# Substitutions in a nanobody against shikimate kinase

The target is shikimate kinase from Eubacteriales.

Target sequence: MKNIVLIGFMGTGKTTVGRRLALRLGLEFIDTDAEIERVAGKTIQDIFARHGLIRFRSEEALVIKRLSLQGGRVVATGGGAVLDSKNVDSLKKNGVLVRLTAPPEVIVQRVGKRRNRPLLNHGGALLETVQRLMREREEIYGQAADFTVDTGALSKDETVERIVSFLRKDVD

Starting nanobody, numbered sequentially along the chain: QVQLQESGGGLVQPGGSLRLSCAASGSIFLLGYTGWYRQPPGKQREWVATISTEGKAIYADSVKGRFAISRDNAKNTVYLQMNDLKPEDTAVYYCNAQFESTQSWGQGTQVTVSS

Predicted starting complex, target first:
């Protein structure tokens, strides 16, 4: 059985949906960011601070390559993982890539709630920044994905069942 | 386009204090890690402090207990409070923001600690 790999921008629910999907299917759940920290023995914040972006991307690529040697798991990826085509190639060798997306306004609201901080005014620069980044990444996420689910109007359970329905048609 | 602009540098005596500010043209501080780096005269740029989106701060050993990084989300600004300054803190201080595959640097602000 191939891995089920969740991709997409931050705030689309990859970790939350991934855990529910893994429970629903009786599969192990892996978060690549958590795996990077476990292998590196330090937080992602420390990796960035002390070693920089290039080193973080190297650690991420190594984790992705190792995870792709085996199947049968639900894997949540960081939002930037598929921006490197080598990571996409590795994931596709033994995985079905499911993109989670949401309207930019929903992402802004979710980012604010998780940080336990009041959101800035929606007419502000955060919404515009998110809109721009999502637009820049639209083609890459679209080309990488085997299936896309917009989570903006769906419950977590509805999102999971949409993914399960896709997998039944595409994987037997 | 997100731009970062530092301010608050200057000349200060040993034992003194300065507060650096980094203002962003966009709300990038809510999306990723923000930090301060410095480049002493004739040396490579080195890390000073980083703050996460959740407000967790980490510091280089050389500044721990003397410097404090903080964030004001309403003003889209990150601060570095520098206390008990020493001559070895003399450097150009740069603000940095990282979000996934995006990185931005400010232009730098000079801090000089001298008698």
């Amino acid at each position: 059985m191939k891995n089920i790999v969740l991709i997409g921008f931050m705030g689309t629910g990859k970790t939350t949906v991934g855990r529910r999907l893994a429970l629903r299917l009786g599969l192990e759940f892996i978060d690549t960011d958590a795996e990077i920290e476990r292998v590196a023995g330090k937080t992602i914040q420390d990796i960035f601070a002390r070693h920089g972006l290039i080193r973080f991307r190297s650690e991420e690529a190594l984790v992705i390559k190792r995870l792709s040697l085996q199947g049968g798991r639900v894997v949540a990826t960081g939002g930037g993982a598929v921006l490197d085509s080598k990571n996409v190639d590795s994931l596709k060798k033994n995985g079905v890539l499911v993109r989670l997306t949401a309207p930019p306004e929903v992402i802004v609201q979710r980012v604010g709630k998780r940080r336990n901080r009041p959101l800035l005014n929606h007419g502000g620069a955060l919404l515009e920044t998110v809109q721009r980044l999502m637009r820049e990444r639209e083609e890459i996420y679209g080309q990488a994905a085997d299936f896309t689910v917009d989570t903006g109007a769906l419950s977590k359970d509805e999102t999971v069942e949409r993914i399960v329905s896709f997998l039944r048609k595409d994987v037997d | 386009q997100v731009q970062l602009q530092e301010s608050g540098g200057g000349l200060v005596q040993p034992g003194g204090s300065l507060r650096l500010s980094c203002a962003a043209s966009g709300s990038i501080f809510l999306l990723g890690y923000t930090g301060w780096y410095r480049q002493p005269p004739g040396k490579q740029r080195e890390w000073v402090a980083t703050i996460s989106t959740e407000g967790k701060a980490i510091y280089a050993d050389s500044v721990k207990g003397r410097f404090a990084i903080s964030r004001d989300n309403a003003k889209n600004t990150v601060y570095l409070q520098m206390n008990d300054l020493k001559p070895e803190d003399t450097a150009v201080y740069y603000c940095n923001a990282q979000f996934e595959s995006t990185q931005s640097w400010g232009q730098g602000t000079q801090v000089t600690v001298s008698s």

All structures and binding effects here are computed predictions, so experiments might show something different.

## S27P, L31N, T53L and E100K

The binder's S27 touches target L126, L31 sits among hydrophobic target residues, T53 hydrogen-bonds to target R115, and E100 forms a salt bridge with target R137. Does binding get worse or better with S27P, L31N, T53L and E100K?

Far worse, the prediction says, with no reliable bound pose. Placing a positive lysine beside R137 is one plausible cause among several. The starting nanobody remains the best design so far.

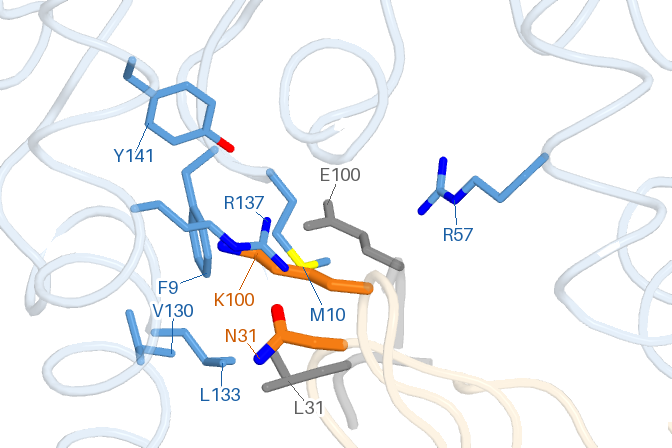
E100K and L31N overlaid on the earlier pose near target M10, V130 and R137, with old side chains gray, new ones orange and target residues blue. Here and below, any dashes link polar atoms that lie close in one sampled model; the text goes by what most predictions agree on, which may be fewer bonds.

## L30A, Q98M, F99R and E100D

The binder's L30 backbone bonds to target R115. In CDR3, Q98 touches target F48, F99 nestles against target F9, M10, L133 and R137, and E100 pairs with R137. Do L30A, Q98M, F99R and E100D reduce binding?

Yes, predicted binding falls sharply, and no convincing complex forms. Arginine may suit F99's largely hydrophobic surroundings poorly, though its effect is not isolated.

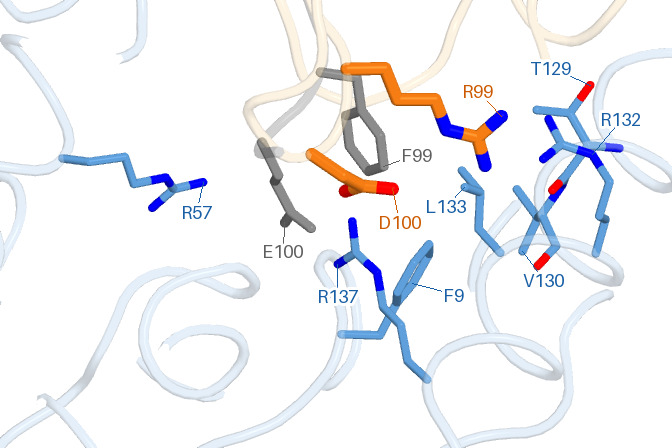
E100D and F99R overlaid on the earlier pose near target F9, L133 and R137.

## L30I

In CDR1, L30 hydrogen-bonds to target R115 through its backbone. Is L30I favourable or unfavourable for binding?

Neither; it is predicted to be neutral, so leucine stays. Isoleucine keeps the bond and rests against target R115, R117 and L126, a reminder that extra contacts need not improve a design.

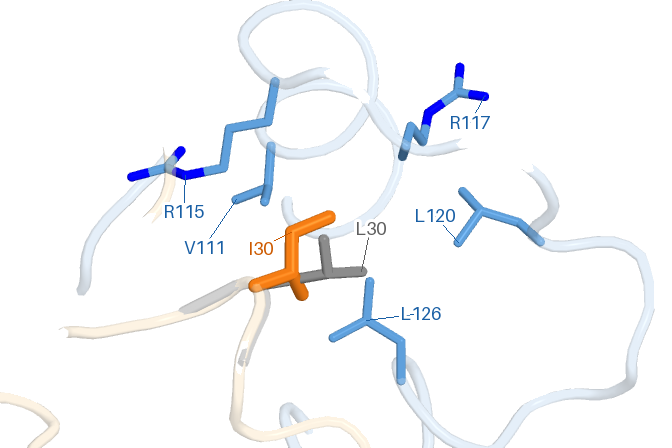
L30I beside target R115, R117 and L126.

## L30A, L31I, Y33V and I58R

The binder's L30 bonds to target R115, while L31 touches target M10, V111, L126 and V130. Binder Y33 and I58 flank target Q45. Weaker or stronger: the mutant with L30A, L31I, Y33V and I58R?

Much weaker, as modelled, with no dependable pose. Disturbing two contact patches at once may be too much.

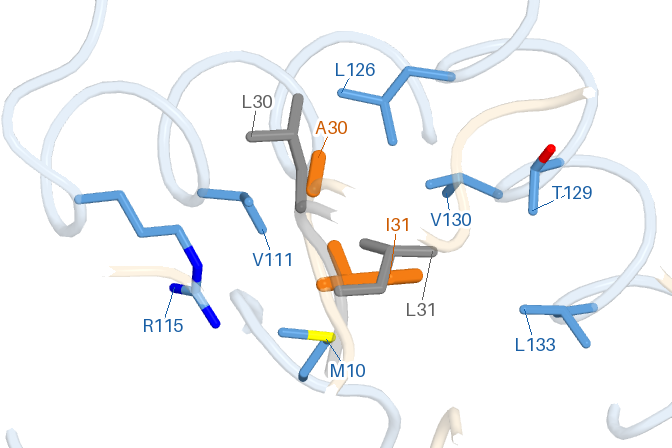
L31I and L30A overlaid on the earlier pose near target M10, R115 and L126.

## S27A, I51S, S52D and Q98F

The binder's S27 hydrogen-bonds to the backbone of target L126, I51 and S52 in CDR2 graze target Q45, and Q98 touches target F48. Does binding get worse or better with S27A, I51S, S52D and Q98F?

Better, by prediction, and all four substitutions carry forward. F98 meets target F48, L53 and F56, while A27 lies against target A125 and L126 and makes a backbone bond to T129. Binder E100 and S101 gain hydrogen bonds to target M10 and E60, respectively, and binder R71 no longer sits near the like-charged target R117.

An aromatic ring plausibly suits the hydrophobic patch around F48 better than glutamine does, but the credit belongs to the set.

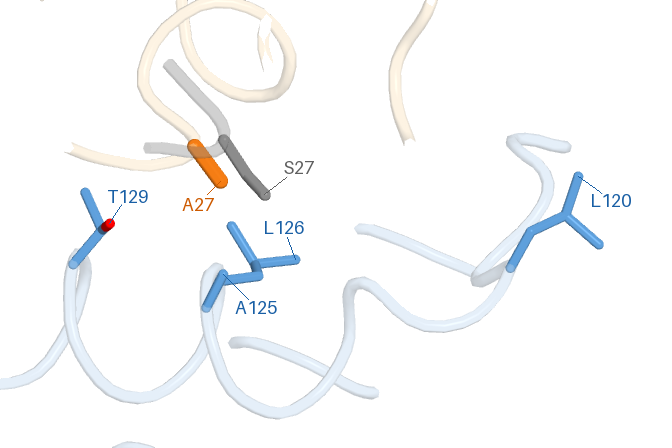
S27A beside target A125, L126 and T129.

## L30F, L31P, F99D and S101R

The binder's L30 and L31 touch target L126, F99 lies against target M10 and L133, and S101 bonds to target R57 and E60. Do L30F, L31P, F99D and S101R reduce binding?

Yes, the computed loss is large, and the pose becomes uncertain. Aspartate may be costly in a hydrophobic site, and proline could distort CDR1.

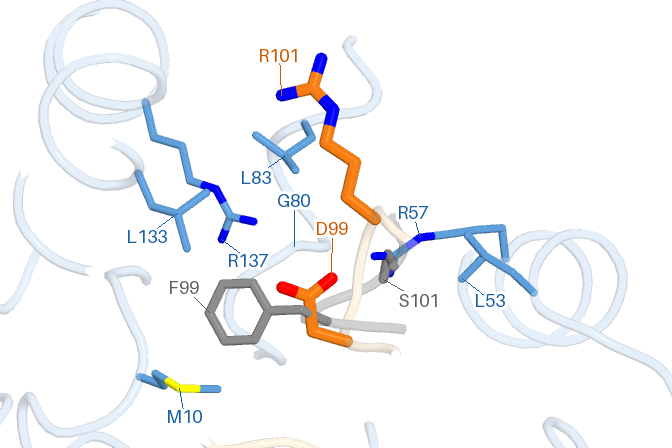
S101R and F99D near target M10, R57, L133 and R137.

## Y33F

The binder's Y33, in CDR1, rests on target I44 and Q45. Is Y33F, which removes its hydroxyl, favourable or unfavourable?

Favourable in the prediction, making this the best design so far. Phenylalanine touches the same residues, so the contacts do not explain the gain. Perhaps the hydroxyl was partly buried without a good partner.

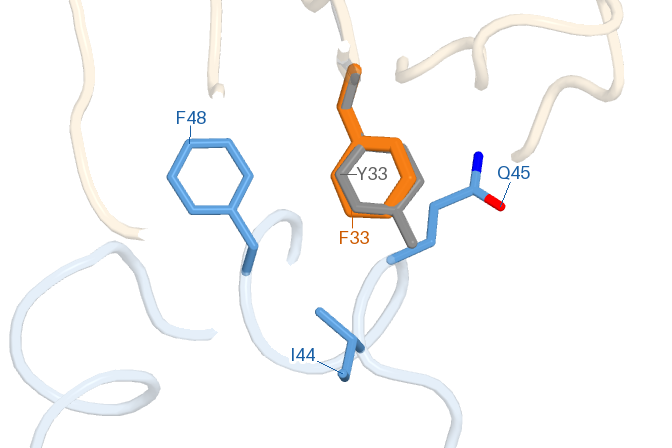
Y33F beside target I44, Q45 and F48.

## T102Y

In CDR3, T102 only brushes target L53, R57, L83 and R137. Weaker or stronger: the binder with T102Y?

Weaker, as computed. Tyrosine merely skims target L133 and R137, while binder F99 loses contact with R137 and binder S101 loses its hold on target E60 and G80. The bulky ring probably displaces the loop.

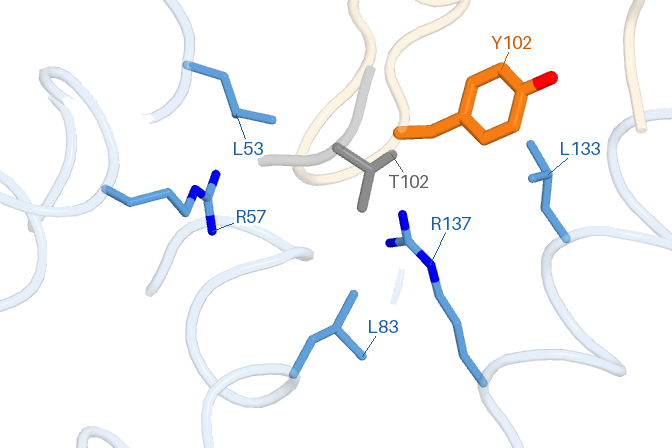
T102Y near target L53, L133 and R137.

## L30E

The binder's L30 leans on target L126 and makes a backbone bond to target R115. Does binding get worse or better with L30E?

It is expected to get worse. Glutamate still touches L126 but trades the R115 bond for one to target N121. That exchange may not repay the cost of putting a charge against a hydrophobic neighbour.

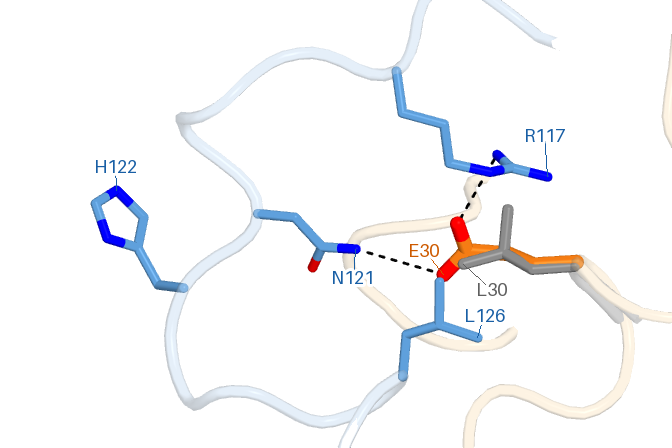
L30E near target R117, N121 and L126.

## T102D

The binder's T102 makes only glancing contacts, including with target R57 and R137. Does T102D reduce binding?

Yes, it reduces predicted binding. Despite those arginines, aspartate ends up near the negative target E136, suggesting repulsion. Hydrogen bonds from binder Q1 to E136 and from binder S101 to target E60 disappear.

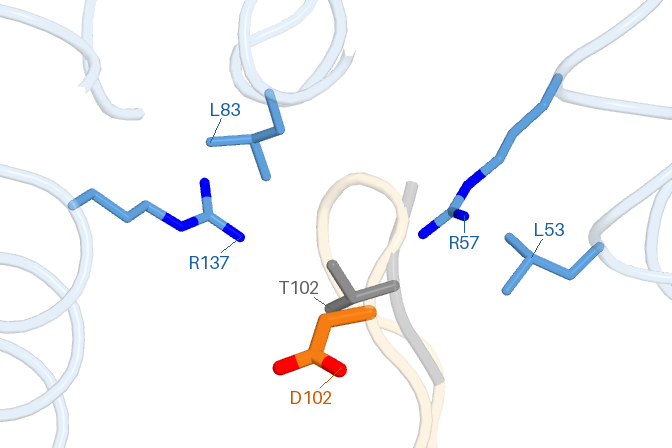
T102D near target L53, R57, L83 and R137.

## T50R, F98M, E100H and Q103Y

The binder's T50 holds target Q45 and A49, F98 and Q103 cover target F48 and L53, and E100 pairs with target R137. Is combining T50R, F98M, E100H and Q103Y favourable or unfavourable?

Strongly unfavourable in the prediction, which finds no trustworthy pose. Both the loss of E100's charge and crowding from larger side chains could contribute.

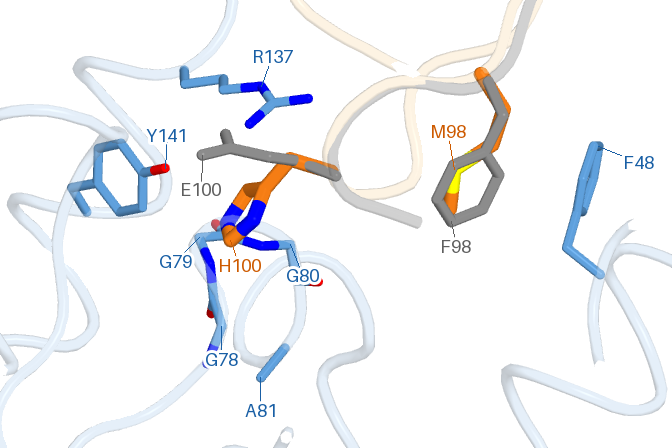
E100H and F98M overlaid on the earlier pose near target F48, G79 and R137.

## I28P

In CDR1, I28 lightly touches target T129 and L133. Weaker or stronger: the binder with I28P?

Weaker, as modelled. Proline makes no lasting target contact, binder L31 loses target V130, and binder Q1 loses its bond to target E136. Its rigid backbone may reshape the loop.

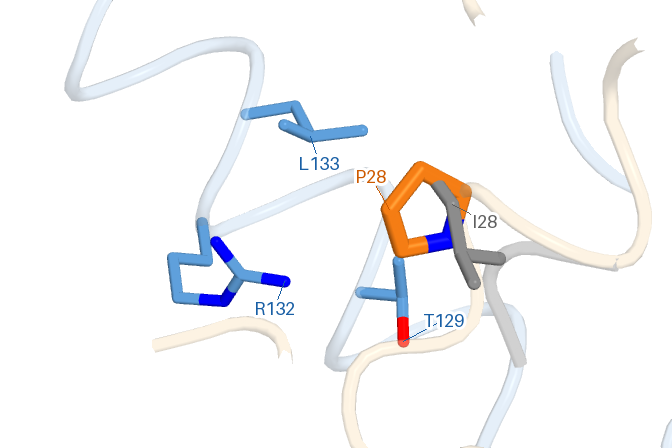
I28P near target T129, R132 and L133.

## L30N, F33Y, F98L and F99R

The binder's L30, F33, F98 and F99 touch hydrophobic target residues, including L126, I44, F56 and F9, respectively. Does binding get worse or better with L30N, F33Y, F98L and F99R?

Far worse, by prediction, with no well-defined complex. F33Y reverses an earlier gain, and the other substitutions probably erode hydrophobic packing.

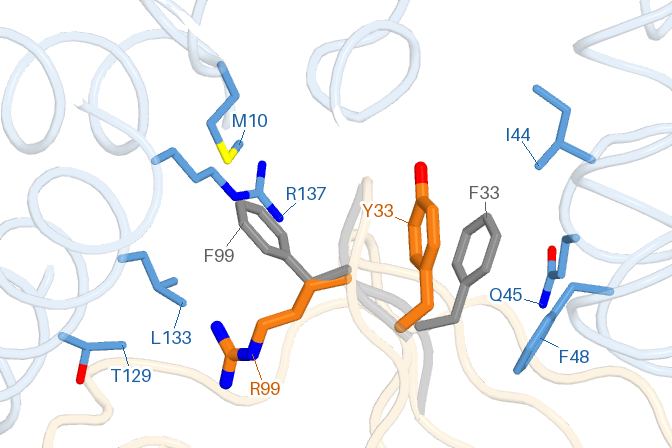
F33Y and F99R overlaid on the earlier pose near target M10, I44, Q45 and L133.

## I58M

In CDR2, I58 lies against target Q45 and D46. Does I58M reduce binding?

Yes, and the predicted drop is large. Methionine keeps the same neighbours, although distant bonds from binder Q1 and S101 to target E136 and E60 vanish. The local contacts do not explain such a drop; the stiffer, branched isoleucine may help seat the nanobody.

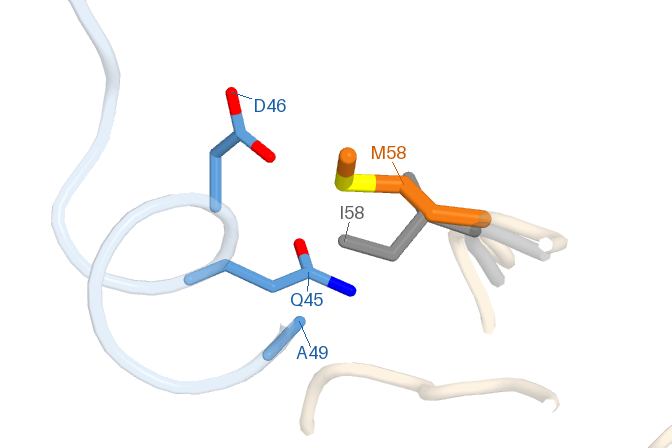
I58M beside target Q45, D46 and A49.

## T53I

Also in CDR2, T53 rests against target R115 and hydrogen-bonds to it. Is T53I favourable or unfavourable?

Neither; computed binding is about the same, and threonine stays. Isoleucine touches R115 without the bond, and binder Q103 loses contact with target F48. The bond seems dispensable, or hydrophobic contact makes up for it.

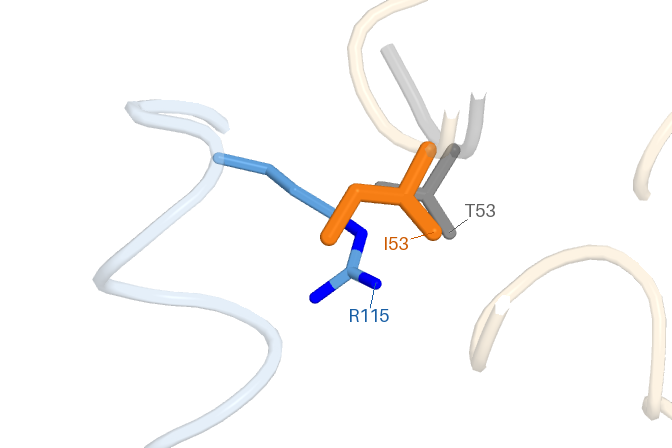
T53I beside target R115.

## L30V, F33Y, D52S and E100D

The binder's L30 contacts target R115 and L126, F33 covers target I44 and Q45, D52 grazes Q45, and E100 links target M10 and R137. Weaker or stronger: the mutant with L30V, F33Y, D52S and E100D?

Much weaker in the prediction, with no reliable placement on the target. The restored hydroxyl at binder position 33 and the shorter acid at 100 are both possible causes.

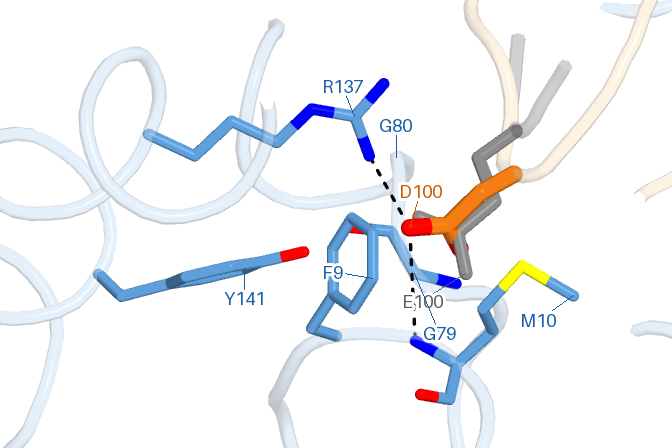
E100D near target M10, G79 and R137.

## G26L, F33P, F99L and T102H

The binder's G26 and T102 hardly reach the target, whereas F33 sits on target I44 and Q45, and F99 on target F9, M10, L133 and R137. Does binding get worse or better with G26L, F33P, F99L and T102H?

It is expected to get far worse, and no clear pose emerges. Removing both aromatic rings is a plausible cause, though the substitutions cannot be judged separately.

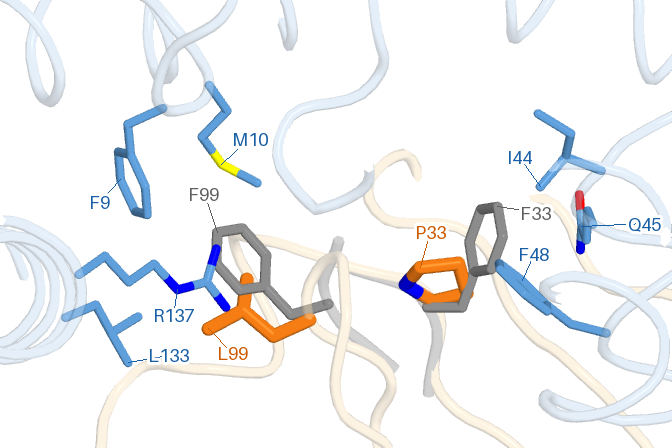
F99L and F33P near target F9, M10, I44 and Q45.

## E100D

The binder's E100 bonds to the backbone of target M10, touches target G79 and forms a salt bridge with target R137. Does E100D alone reduce binding?

Yes, predicted binding falls steeply. Aspartate keeps the salt bridge but bonds to the backbone of G79 instead of M10. Binder F99, L31 and Q1 lose contacts with target F9, V130 and E136, respectively. The shorter side chain probably shifts the nanobody to reach its partners, suggesting that charge alone is not enough.

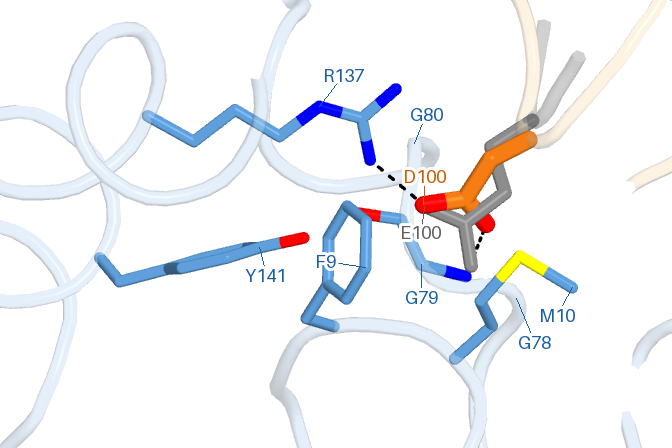
E100D among target F9, M10, G79 and R137.

## What this target wants from a binder

The best design overall carries S27A, Y33F, I51S, S52D and Q98F. It is predicted to bind far better than the starting nanobody, with a confidently modelled interface.

Final sequence: QVQLQESGGGLVQPGGSLRLSCAASGAIFLLGFTGWYRQPPGKQREWVATSDTEGKAIYADSVKGRFAISRDNAKNTVYLQMNDLKPEDTAVYYCNAFFESTQSWGQGTQVTVSS

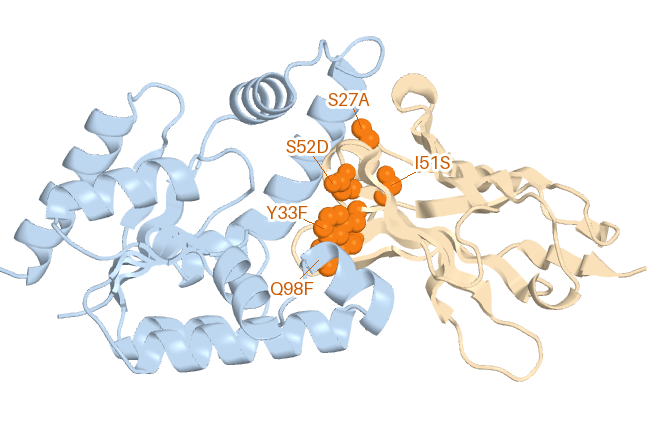
The final complex, with the target pale blue, the binder pale orange and side chains that differ from the start as orange spheres.

The predictions favour a CDR3 with phenylalanine at 98, against target F48, L53 and F56, and at 99, against target F9, M10 and L133, although neither position is changed alone. Beside them, position 100 appears to need glutamate's reach to link target M10 and R137, while S101 bonds to target R57 and E60.

In CDR1, the favoured design places A27, L30 and L31 around target L126, with isoleucine also tolerated at 30. Around target Q45, the predictions prefer phenylalanine to tyrosine at binder position 33 and isoleucine to methionine at 58. Position 53 accepts threonine or isoleucine against target R115.

They disfavour proline at 28, glutamate at 30, and tyrosine or aspartate at 102, so even lightly contacting positions deserve care. Every mutant that replaces F99 or E100 is predicted to bind far worse, making that pair the safest to leave alone.